# An antibody Fv against a TPP-binding domain-containing protein

The target is a thiamine pyrophosphate enzyme TPP-binding domain-containing protein from a Gammaproteobacteria bacterium, possibly a single domain of it. The site centres on a largely acidic stretch of strand and loop from D43 to P57, with R31 to D35 alongside.

Target sequence: MAAALQGAPEYVVCVDNKGYSASLELHKIYRSVPDVDAARDGDLRVVDESGEDYLFPSRMFEAINVPKRVHSAFQRAASL

Starting Fv: VH: QVQLVQSGSEVKKPGASVTVSCKASGYNFTTYRIHWVRQAPGQGLEWIGWIYPYFGDTNYGQKFEDRVSMTRETSISTAYMELRSLRSDDTAVYYCLTRLSRRSTLSDYWGQGTLVTVSS VL: DIQMTQSPSTLSASVGDRVTITCRASQTVDNYLAWYQQKPGKAPNILIYKASNLANGVPARFSGGGSGTEFTLTISGLQPDDFATYYCQQSYSSPYTFGQGTKVEIK

This is the structural model for those sequences.
Amino acid sequence: MAAALQGAPEYVVCVDNKGYSASLELHKIYRSVPDVDAARDGDLRVVDESGEDYLFPSRMFEAINVPKRVHSAFQRAASL
Amino acid sequence: QVQLVQSGSEVKKPGASVTVSCKASGYNFTTYRIHWVRQAPGQGLEWIGWIYPYFGDTNYGQKFEDRVSMTRETSISTAYMELRSLRSDDTAVYYCLTRLSRRSTLSDYWGQGTLVTVSS
Amino acid sequence: DIQMTQSPSTLSASVGDRVTITCRASQTVDNYLAWYQQKPGKAPNILIYKASNLANGVPARFSGGGSGTEFTLTISGLQPDDFATYYCQQSYSSPYTFGQGTKVEIK
């Protein structure tokens, strides 16, 4: 894997949404955005329920691999 | 030093199209969305949409969805907004902008604006 | 679309005054509310993000409050440099609509 992909999961599951219940729904899948500086600080840049990306503590998420159909559906929905 | 530099002013006839470019420097272009906002003379601000340079995905305001296309070329850190089927009420200054955010800090950066005049 | 309504449309105040601008959303935007300042002939700049957080380089006399549907921008100790037009914007739901603006005039 290229070094540019390290520490930057494509998809994450929200496992903790305390204080962020309007932004993140528990156990929902979100896209994450590569942000090397955020990763150094223990944060993930995540596209939340608003459709905007923000930094959240990485402990609120678990990385997940999604099937190709799910990946394709996320890409189509993001283009809308 | 973060900078967004837009293409020059344009004069168009109704029915034409315009493309405004926005060249970014001084930050990681792919990490942050580019938003496009316009302001008609003497009027308030109107959000048009955003493009996310890393993925190339877009989000357009419903008012513009049928007439706008936002693209980017990451190799030259440049975003583009095309507005088609121009009308006189599309006369405005068009801005690109980005927001560089960390968990507890945020700065915004705006292009200088591009005046697009639509007249018969 | 979520409508953002600012009040007042215009206000006049003296240097040193405390002024408050209100922004009301037609439905909840949680805390996804920003405030911008725009001076004539210039692009806007952000003052407040996520309802109450000061953006980098913004003087402490600016503060934001509220959540849901009711928001305020307060300028404590108005300065000559604060003569400008102020806009709120929600980023909760696309399209990310702006308020109509509030012009602050210095007496």
């Amino acid at each position: 894997m290229a070094a540019a992909l390290q520490g930057a999961p494509e998809y994450v599951v929200c496992v903790d949404n305390k204080g962020y219940s309007a932004s993140l729904e528990l156990h929902k899948i979100y896209r994450s955005v590569p942000d090397v500086d955020a990763a150094r600080d223990g944060d993930l840049r995540v596209v939340d329920e608003s459709g905007e990306d923000y930094l959240f503590p990485s402990r609120m998420f678990e990385a997940i691999n999604v099937p190709k159909r799910v990946h394709s559906a996320f890409q189509r929905a993001a283009s809308l | 030093q973060v900078q967004l530099v837009q293409s020059g002013s344009e004069v168009k006839k109704p029915g034409a199209s315009v493309t405004v470019s926005c060249k970014a420097s001084g930050y990681n272009f792919t990490t942050y969305r580019i938003h496009w906002v316009r302001q008609a003379p003497g009027q308030g601000l109107e959000w048009i949409g955003w493009i996310y340079p890393y993925f190339g995905d877009t989000n357009y305001g419903q008012k513009f969805e049928d007439r706008v296309s936002m693209t980017r070329e990451t190799s030259i850190s440049t975003a583009y907004m095309e507005l088609r089927s121009l009308r006189s009420d599309d006369t405005a200054v068009y801005y690109c902008l980005t927001r560089l955010s960390r968990r507890s800090t945020l700065s915004d950066y705006w292009g200088q604006g591009t005046l697009v005049t639509v007249s018969s | 679309d979520i409508q953002m309504t600012q009040s007042p449309s215009t206000l006049s105040a003296s240097v040193g005054d405390r002024v408050t601008i209100t922004c009301r959303a037609s439905q909840t935007v949680d805390n996804y509310l920003a405030w911008y300042q725009q001076k004539p002939g210039k692009a806007p700049n952000i003052l407040i993000y996520k309802a109450s957080n000061l953006a980098n380089g913004v003087p402490a006399r600016f503060s934001g409050g509220g959540s849901g549907t009711e928001f305020t921008l307060t300028i404590s100790g108005l300065q000559p440099d604060d003569f400008a037009t102020y806009y709120c914007q929600q980023s909760y739901s696309s399209p990310y609509t702006f308020g109509q603006g509030t012009k602050v005039e210095i007496k």

All structures and outcomes here are computed, and none has been checked by experiment. Numbering is sequential along each chain. Binder residues carry VH or VL, and unprefixed residues belong to the target. Each step is compared with the parent, the best design so far.

## The heavy-chain loops

Step 1 is VH Y52L, and its predicted effect is negative. The tyrosine rests against V33, whereas the leucine variant yields no reliable pose, so contacts cannot explain the loss. The parent stays.

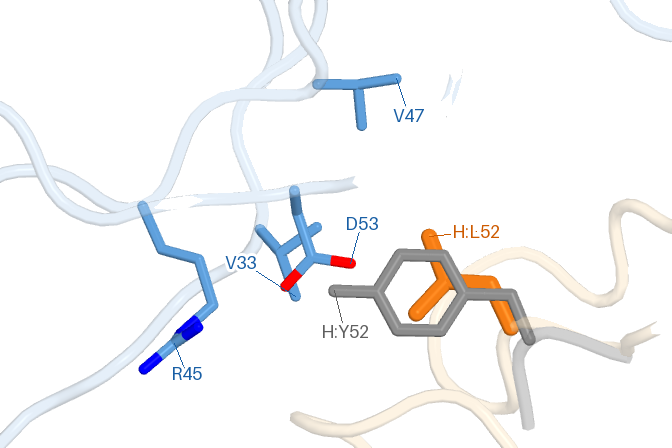
VH Y52L near V33, R45, V47 and D53, with the old side chain gray, the new one orange and target residues blue. In every panel, a dashed line is a polar contact in that particular model; a bond that most other predictions lack is treated as absent in the text.

Step 2, VH Y52S + VH R102G, has a positive predicted effect and becomes the parent. Serine gives up the V33 contact. The arginine forms a salt bridge with D35 and touches D37 and L55, but lies near the like-charged R45; glycine only grazes L55. Relief of that repulsion may help, though the replacements cannot be credited separately.

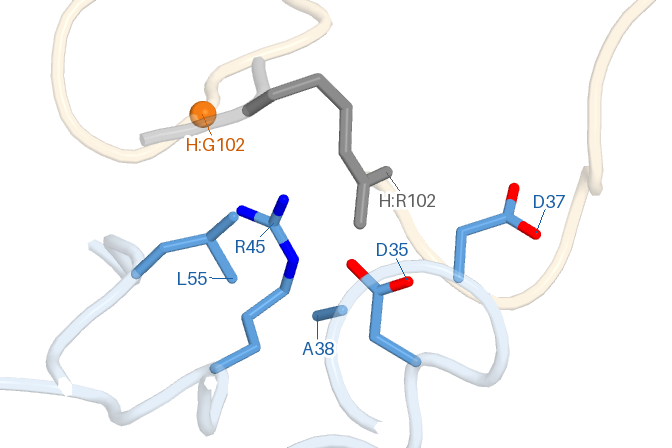
VH R102G with D35, D37, R45 and L55.

## The light chain around D48 to Y54

For step 3, VL K50M, the predicted effect is negative, and the lysine is kept. It packs against Y54, while methionine only brushes Y54 and S23. Losing that packing, along with a positive charge near an acidic surface, is a plausible cause.

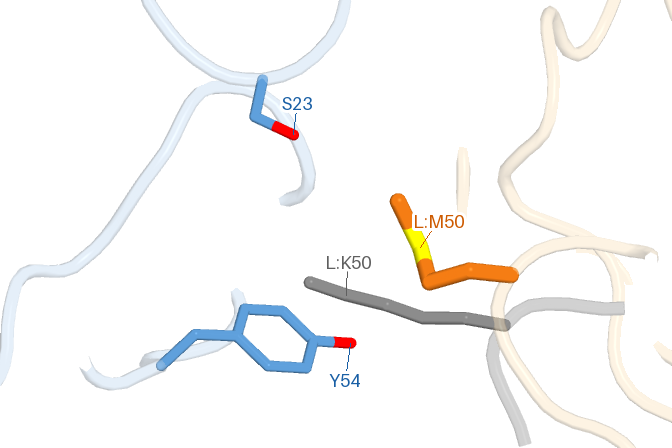
VL K50M beside S23 and Y54.

VL Y96R, step 4, gives a positive predicted effect and is carried forward. Tyrosine merely lies against E52, but arginine forms a salt bridge with it, which likely suits the carboxylate better. Elsewhere, VH G102 gains a backbone hydrogen bond with L55 and VH D57 loses contact with A78.

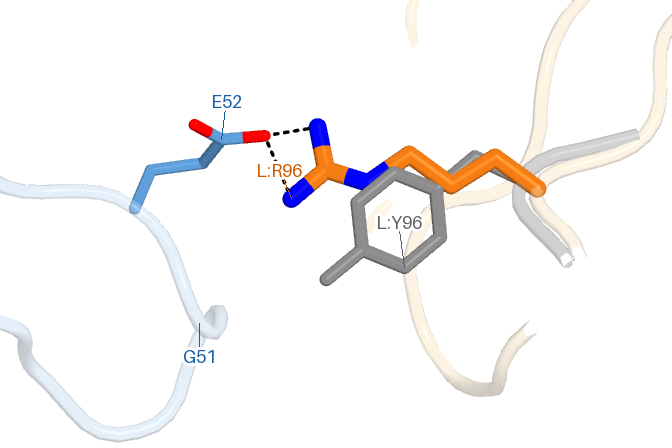
VL Y96R with G51 and E52, the old binder laid onto the new pose.

In step 5, VL Y32G, the predicted effect is positive, making this the parent. The ring covers E49 and S50, while glycine hardly reaches S50. Removing it seems to let neighbours approach: VL K50 now packs against S50, and VL S91 hydrogen bonds to the S50 backbone. These gains apparently outweigh VL D30 coming near the like-charged E49.

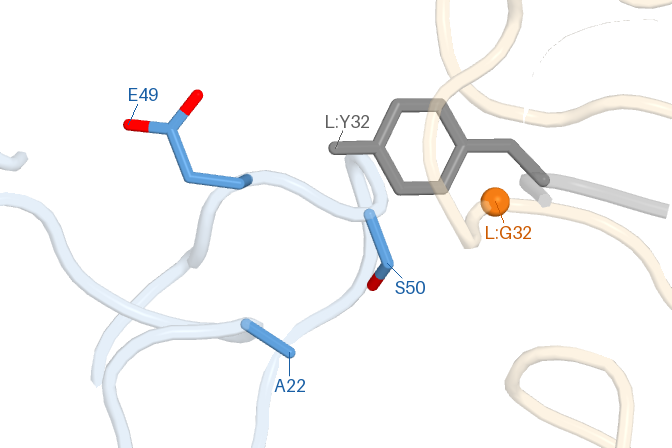
VL Y32G next to A22, E49 and S50.

## CDR-H1, CDR-H2 and light-chain contacts

Step 6 tries VH F55V, with a neutral predicted effect, so the parent stands. Phenylalanine touches E10, R31, V33 and P34, and valine holds no consistent contact. The ring's packing therefore appears dispensable in this parent.

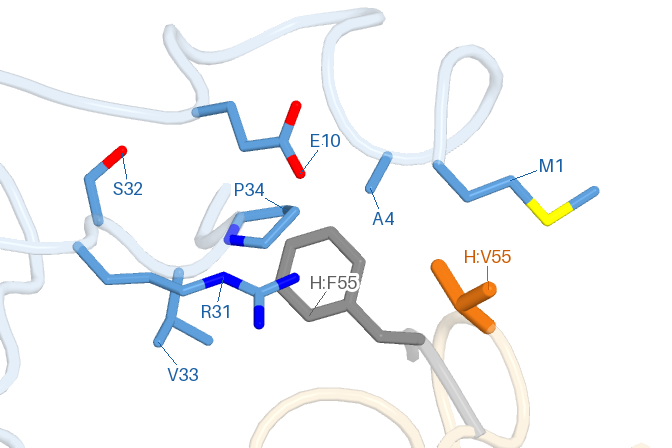
VH F55V with E10, R31, V33 and P34.

The predicted effect of step 7, VH T31E + VL Y49M, is strongly negative, and both are dropped. In the parent, threonine sits against D35 and R45, and the framework tyrosine against Y54. The variant has no dependable pose. Glutamate could repel D35 and methionine removes aromatic packing, but neither explanation is tested alone.

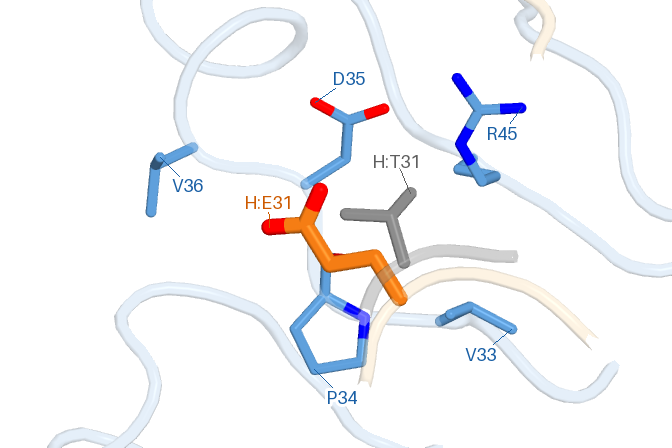
VH T31E near P34, D35 and R45.

Step 8 combines VH F55L + VL S91G; the predicted effect is negative and the parent remains. Leucine trades the ring's contacts for A2, and VH Y54 picks up Q6. Glycine loses the serine's hydrogen bond to the S50 backbone and its packing on E52. Since valine is tolerated at VH 55, the serine's loss is the likelier cause, though unproven.

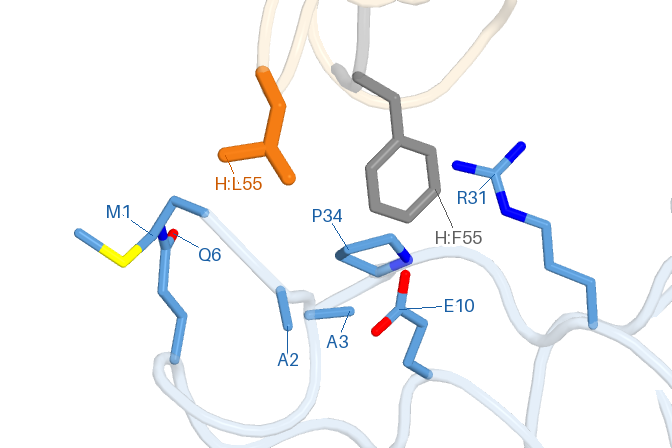
VH F55L with A2, E10, R31 and P34.

With step 9, VH R33F + VH S52L, the predicted effect is positive, and both enter the parent. Arginine's hydrogen bond to the G51 backbone gives way to phenylalanine packing against V33, V47 and D53, while leucine restores contact with V33. VH F55 moves from E10, R31 and V33 toward G7, A8 and P9. The pair plausibly forms a hydrophobic cluster over the valines. Leucine at VH 52 fared poorly in step 1, so its value seems to depend on its surroundings.

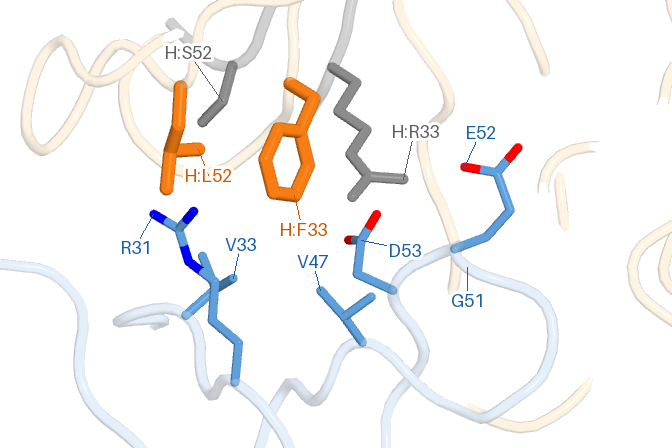
VH R33F + VH S52L with V33, V47, G51 and D53.

## CDR-L1 and CDR-L3

Step 10, VL N31L, is neutral in predicted effect and is not adopted. Asparagine skims A22, S23, E49 and S50, whereas leucine settles against A22. VH R99 also gains a salt bridge with D53, yet these additions bring no clear benefit.

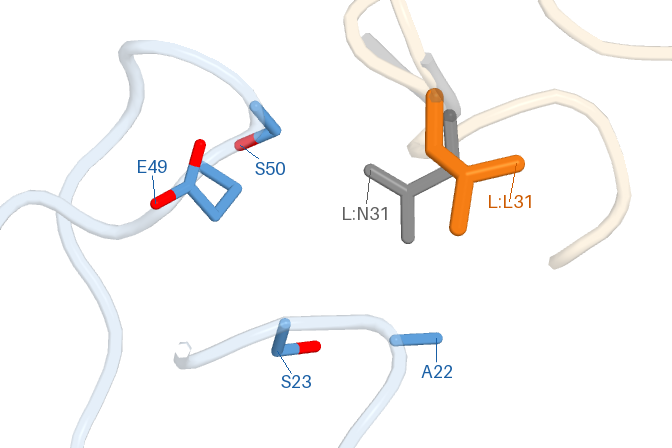
VL N31L beside A22, S23, E49 and S50.

VL Y92G in step 11 has a neutral predicted effect, leaving the parent in place. The tyrosine's backbone hydrogen bonds to S50 and S79, while glycine only grazes S50. The contacts do not explain why losing these bonds costs so little.

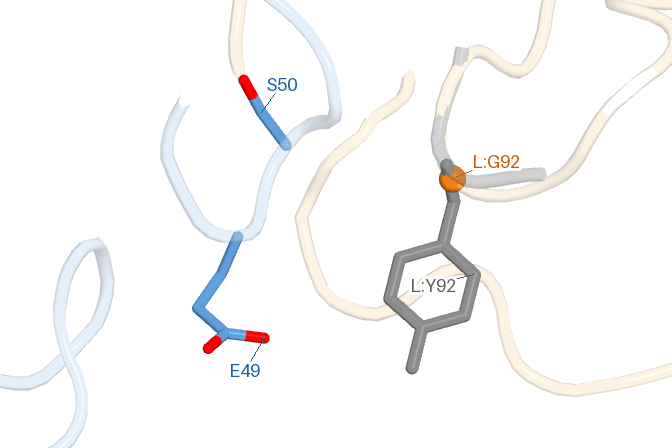
VL Y92G with E49 and S50.

## CDR-H3 and the surrounding loops

Step 12, VH L52Y + VH R103G, has a strongly negative predicted effect and is discarded. Tyrosine touches V33 as leucine does. Glycine, however, loses the arginine's salt bridge with D43 and most of its packing along L55 and P57. The pose shifts, with VH F33 leaving V33 and VH F55 leaving G7 and A8. The arginine may be an anchor, but tyrosine could also crowd VH F33.

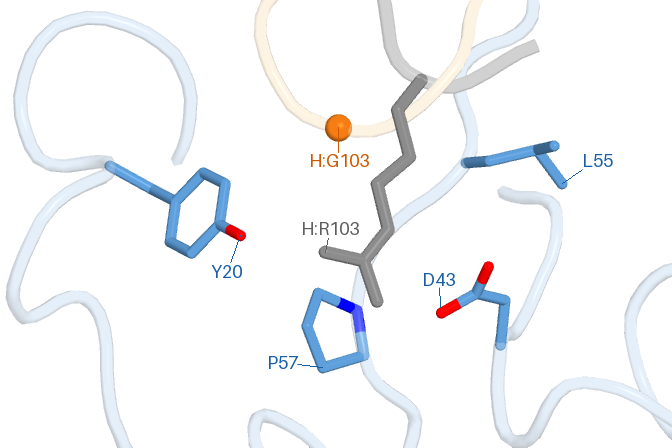
VH R103G with D43, L55 and P57.

For VH S101I, step 13, the predicted effect is negative, so serine stays. Isoleucine keeps the backbone hydrogen bond to R45 and packs against D53 and Y54, but cannot make the hydroxyl's bonds to R45 and the D53 backbone. VL R96 gains a hydrogen bond to S79, while the VH T31–R45, VH F33–V47 and VH G102–L55 contacts disappear. A small polar side chain seems to fit best.

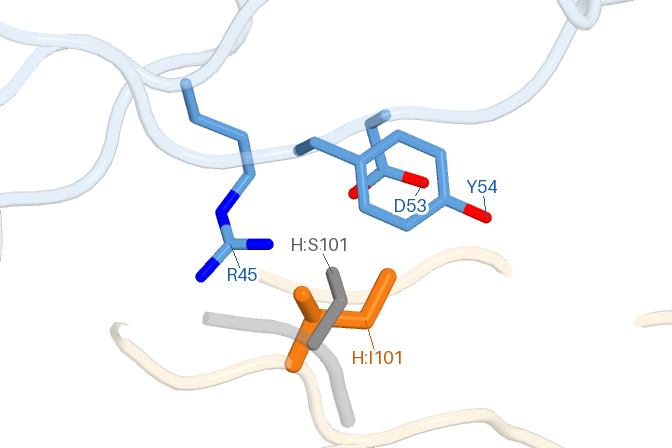
VH S101I among R45, D53 and Y54.

Step 14 is VL S91Y, negative in predicted effect and not retained. The ring packs against S50 and E52 but loses serine's hydrogen bond to the S50 backbone, a likely cost. VH F55 also slips from G7, A8 and P9 toward E10.

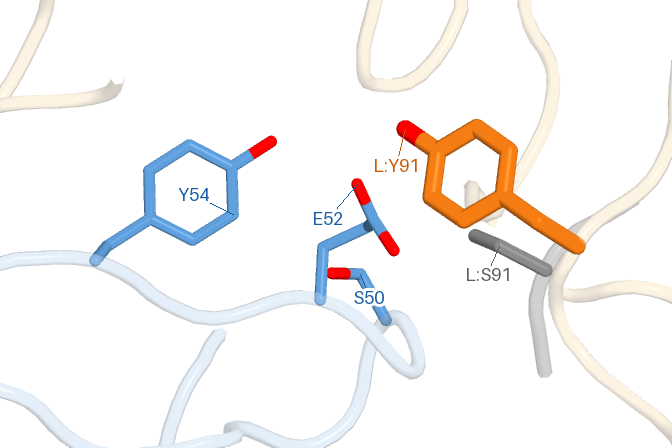
VL S91Y with S50, E52 and Y54.

In step 15, VH W50Y + VH N59T, the predicted effect is neutral and the parent holds. Tryptophan's packing on L80 becomes a faint tyrosine contact with A78, while threonine meets A78 more firmly than asparagine does. VL S94 gains a hydrogen bond to the A78 backbone, VH F55 reaches E10, and VH T31 leaves R45. Gains and losses may simply cancel.

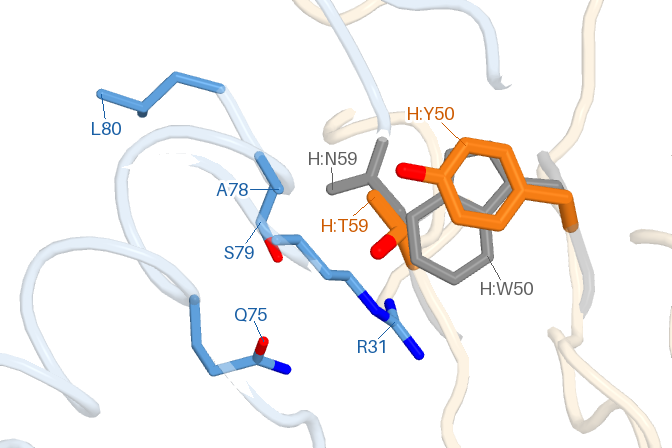
VH W50Y + VH N59T near Q75, A78 and L80.

Step 16, VH S101Y + VL S91T, gives a strongly negative predicted effect and is set aside. Tyrosine keeps the backbone bond to R45 and adds a hydrogen bond to E52, but loses serine's side-chain bonds to R45 and D53. Threonine bonds to S50 through its own backbone instead and no longer packs on E52. VH F55 again moves toward E10. Both positions appear to prefer serine, though their shares of the loss are unknown.

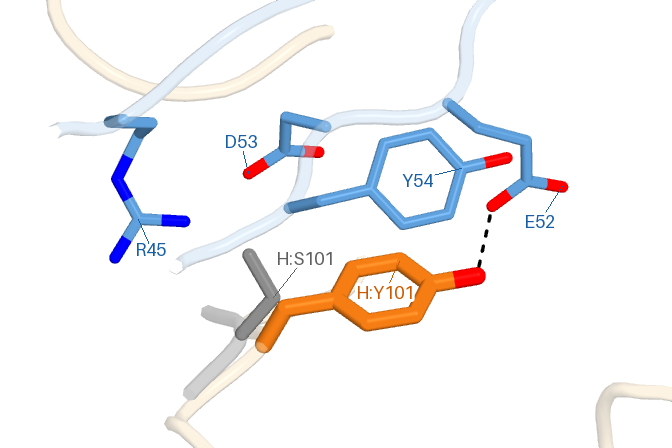
VH S101Y with R45, E52, D53 and Y54.

## The interface as a whole

The best design is the parent from step 9, carrying VH R33F + VH Y52L + VH R102G and VL Y32G + VL Y96R. Its predicted interface is confident and far better than the starting one.

Final Fv: VH: QVQLVQSGSEVKKPGASVTVSCKASGYNFTTYFIHWVRQAPGQGLEWIGWILPYFGDTNYGQKFEDRVSMTRETSISTAYMELRSLRSDDTAVYYCLTRLSGRSTLSDYWGQGTLVTVSS VL: DIQMTQSPSTLSASVGDRVTITCRASQTVDNGLAWYQQKPGKAPNILIYKASNLANGVPARFSGGGSGTEFTLTISGLQPDDFATYYCQQSYSSPRTFGQGTKVEIK

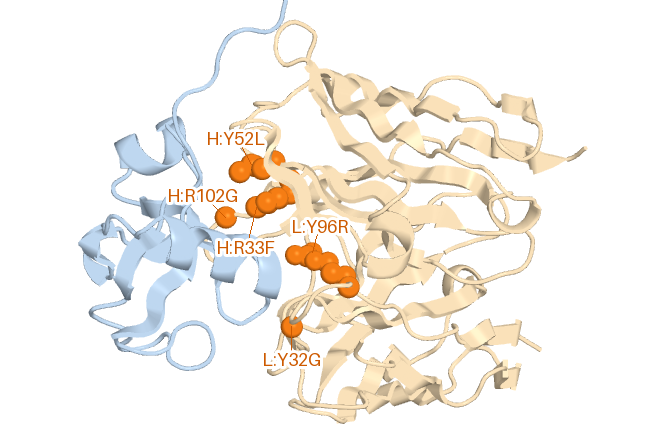
The final complex, with the target pale blue, the binder pale orange and side chains that differ from the start as orange spheres.

The predictions favor positive charges paired with the target's acids: VL R96 with E52, VL K50 with D48 and probably VH R103 with D43. They favor serine at VH 101 and VL 91, where small hydroxyl groups reach R45 and the backbones of D53 and S50. Over V33 and V47 they prefer the hydrophobic pairing of VH F33 and VH L52. Glycine suits VL 32, apparently by making room at S50, and VH 102 bonds to L55 without needing a side chain.

VH 55, VL 31, VL 92 and the VH 50 and VH 59 pair tolerate some change. The predictions argue against enlarging either serine or stripping the charge from VL K50. More tentatively, because these come from paired replacements, they discourage removing VH R103, placing an acid at VH 31 beside D35, or losing the VL Y49 ring against Y54.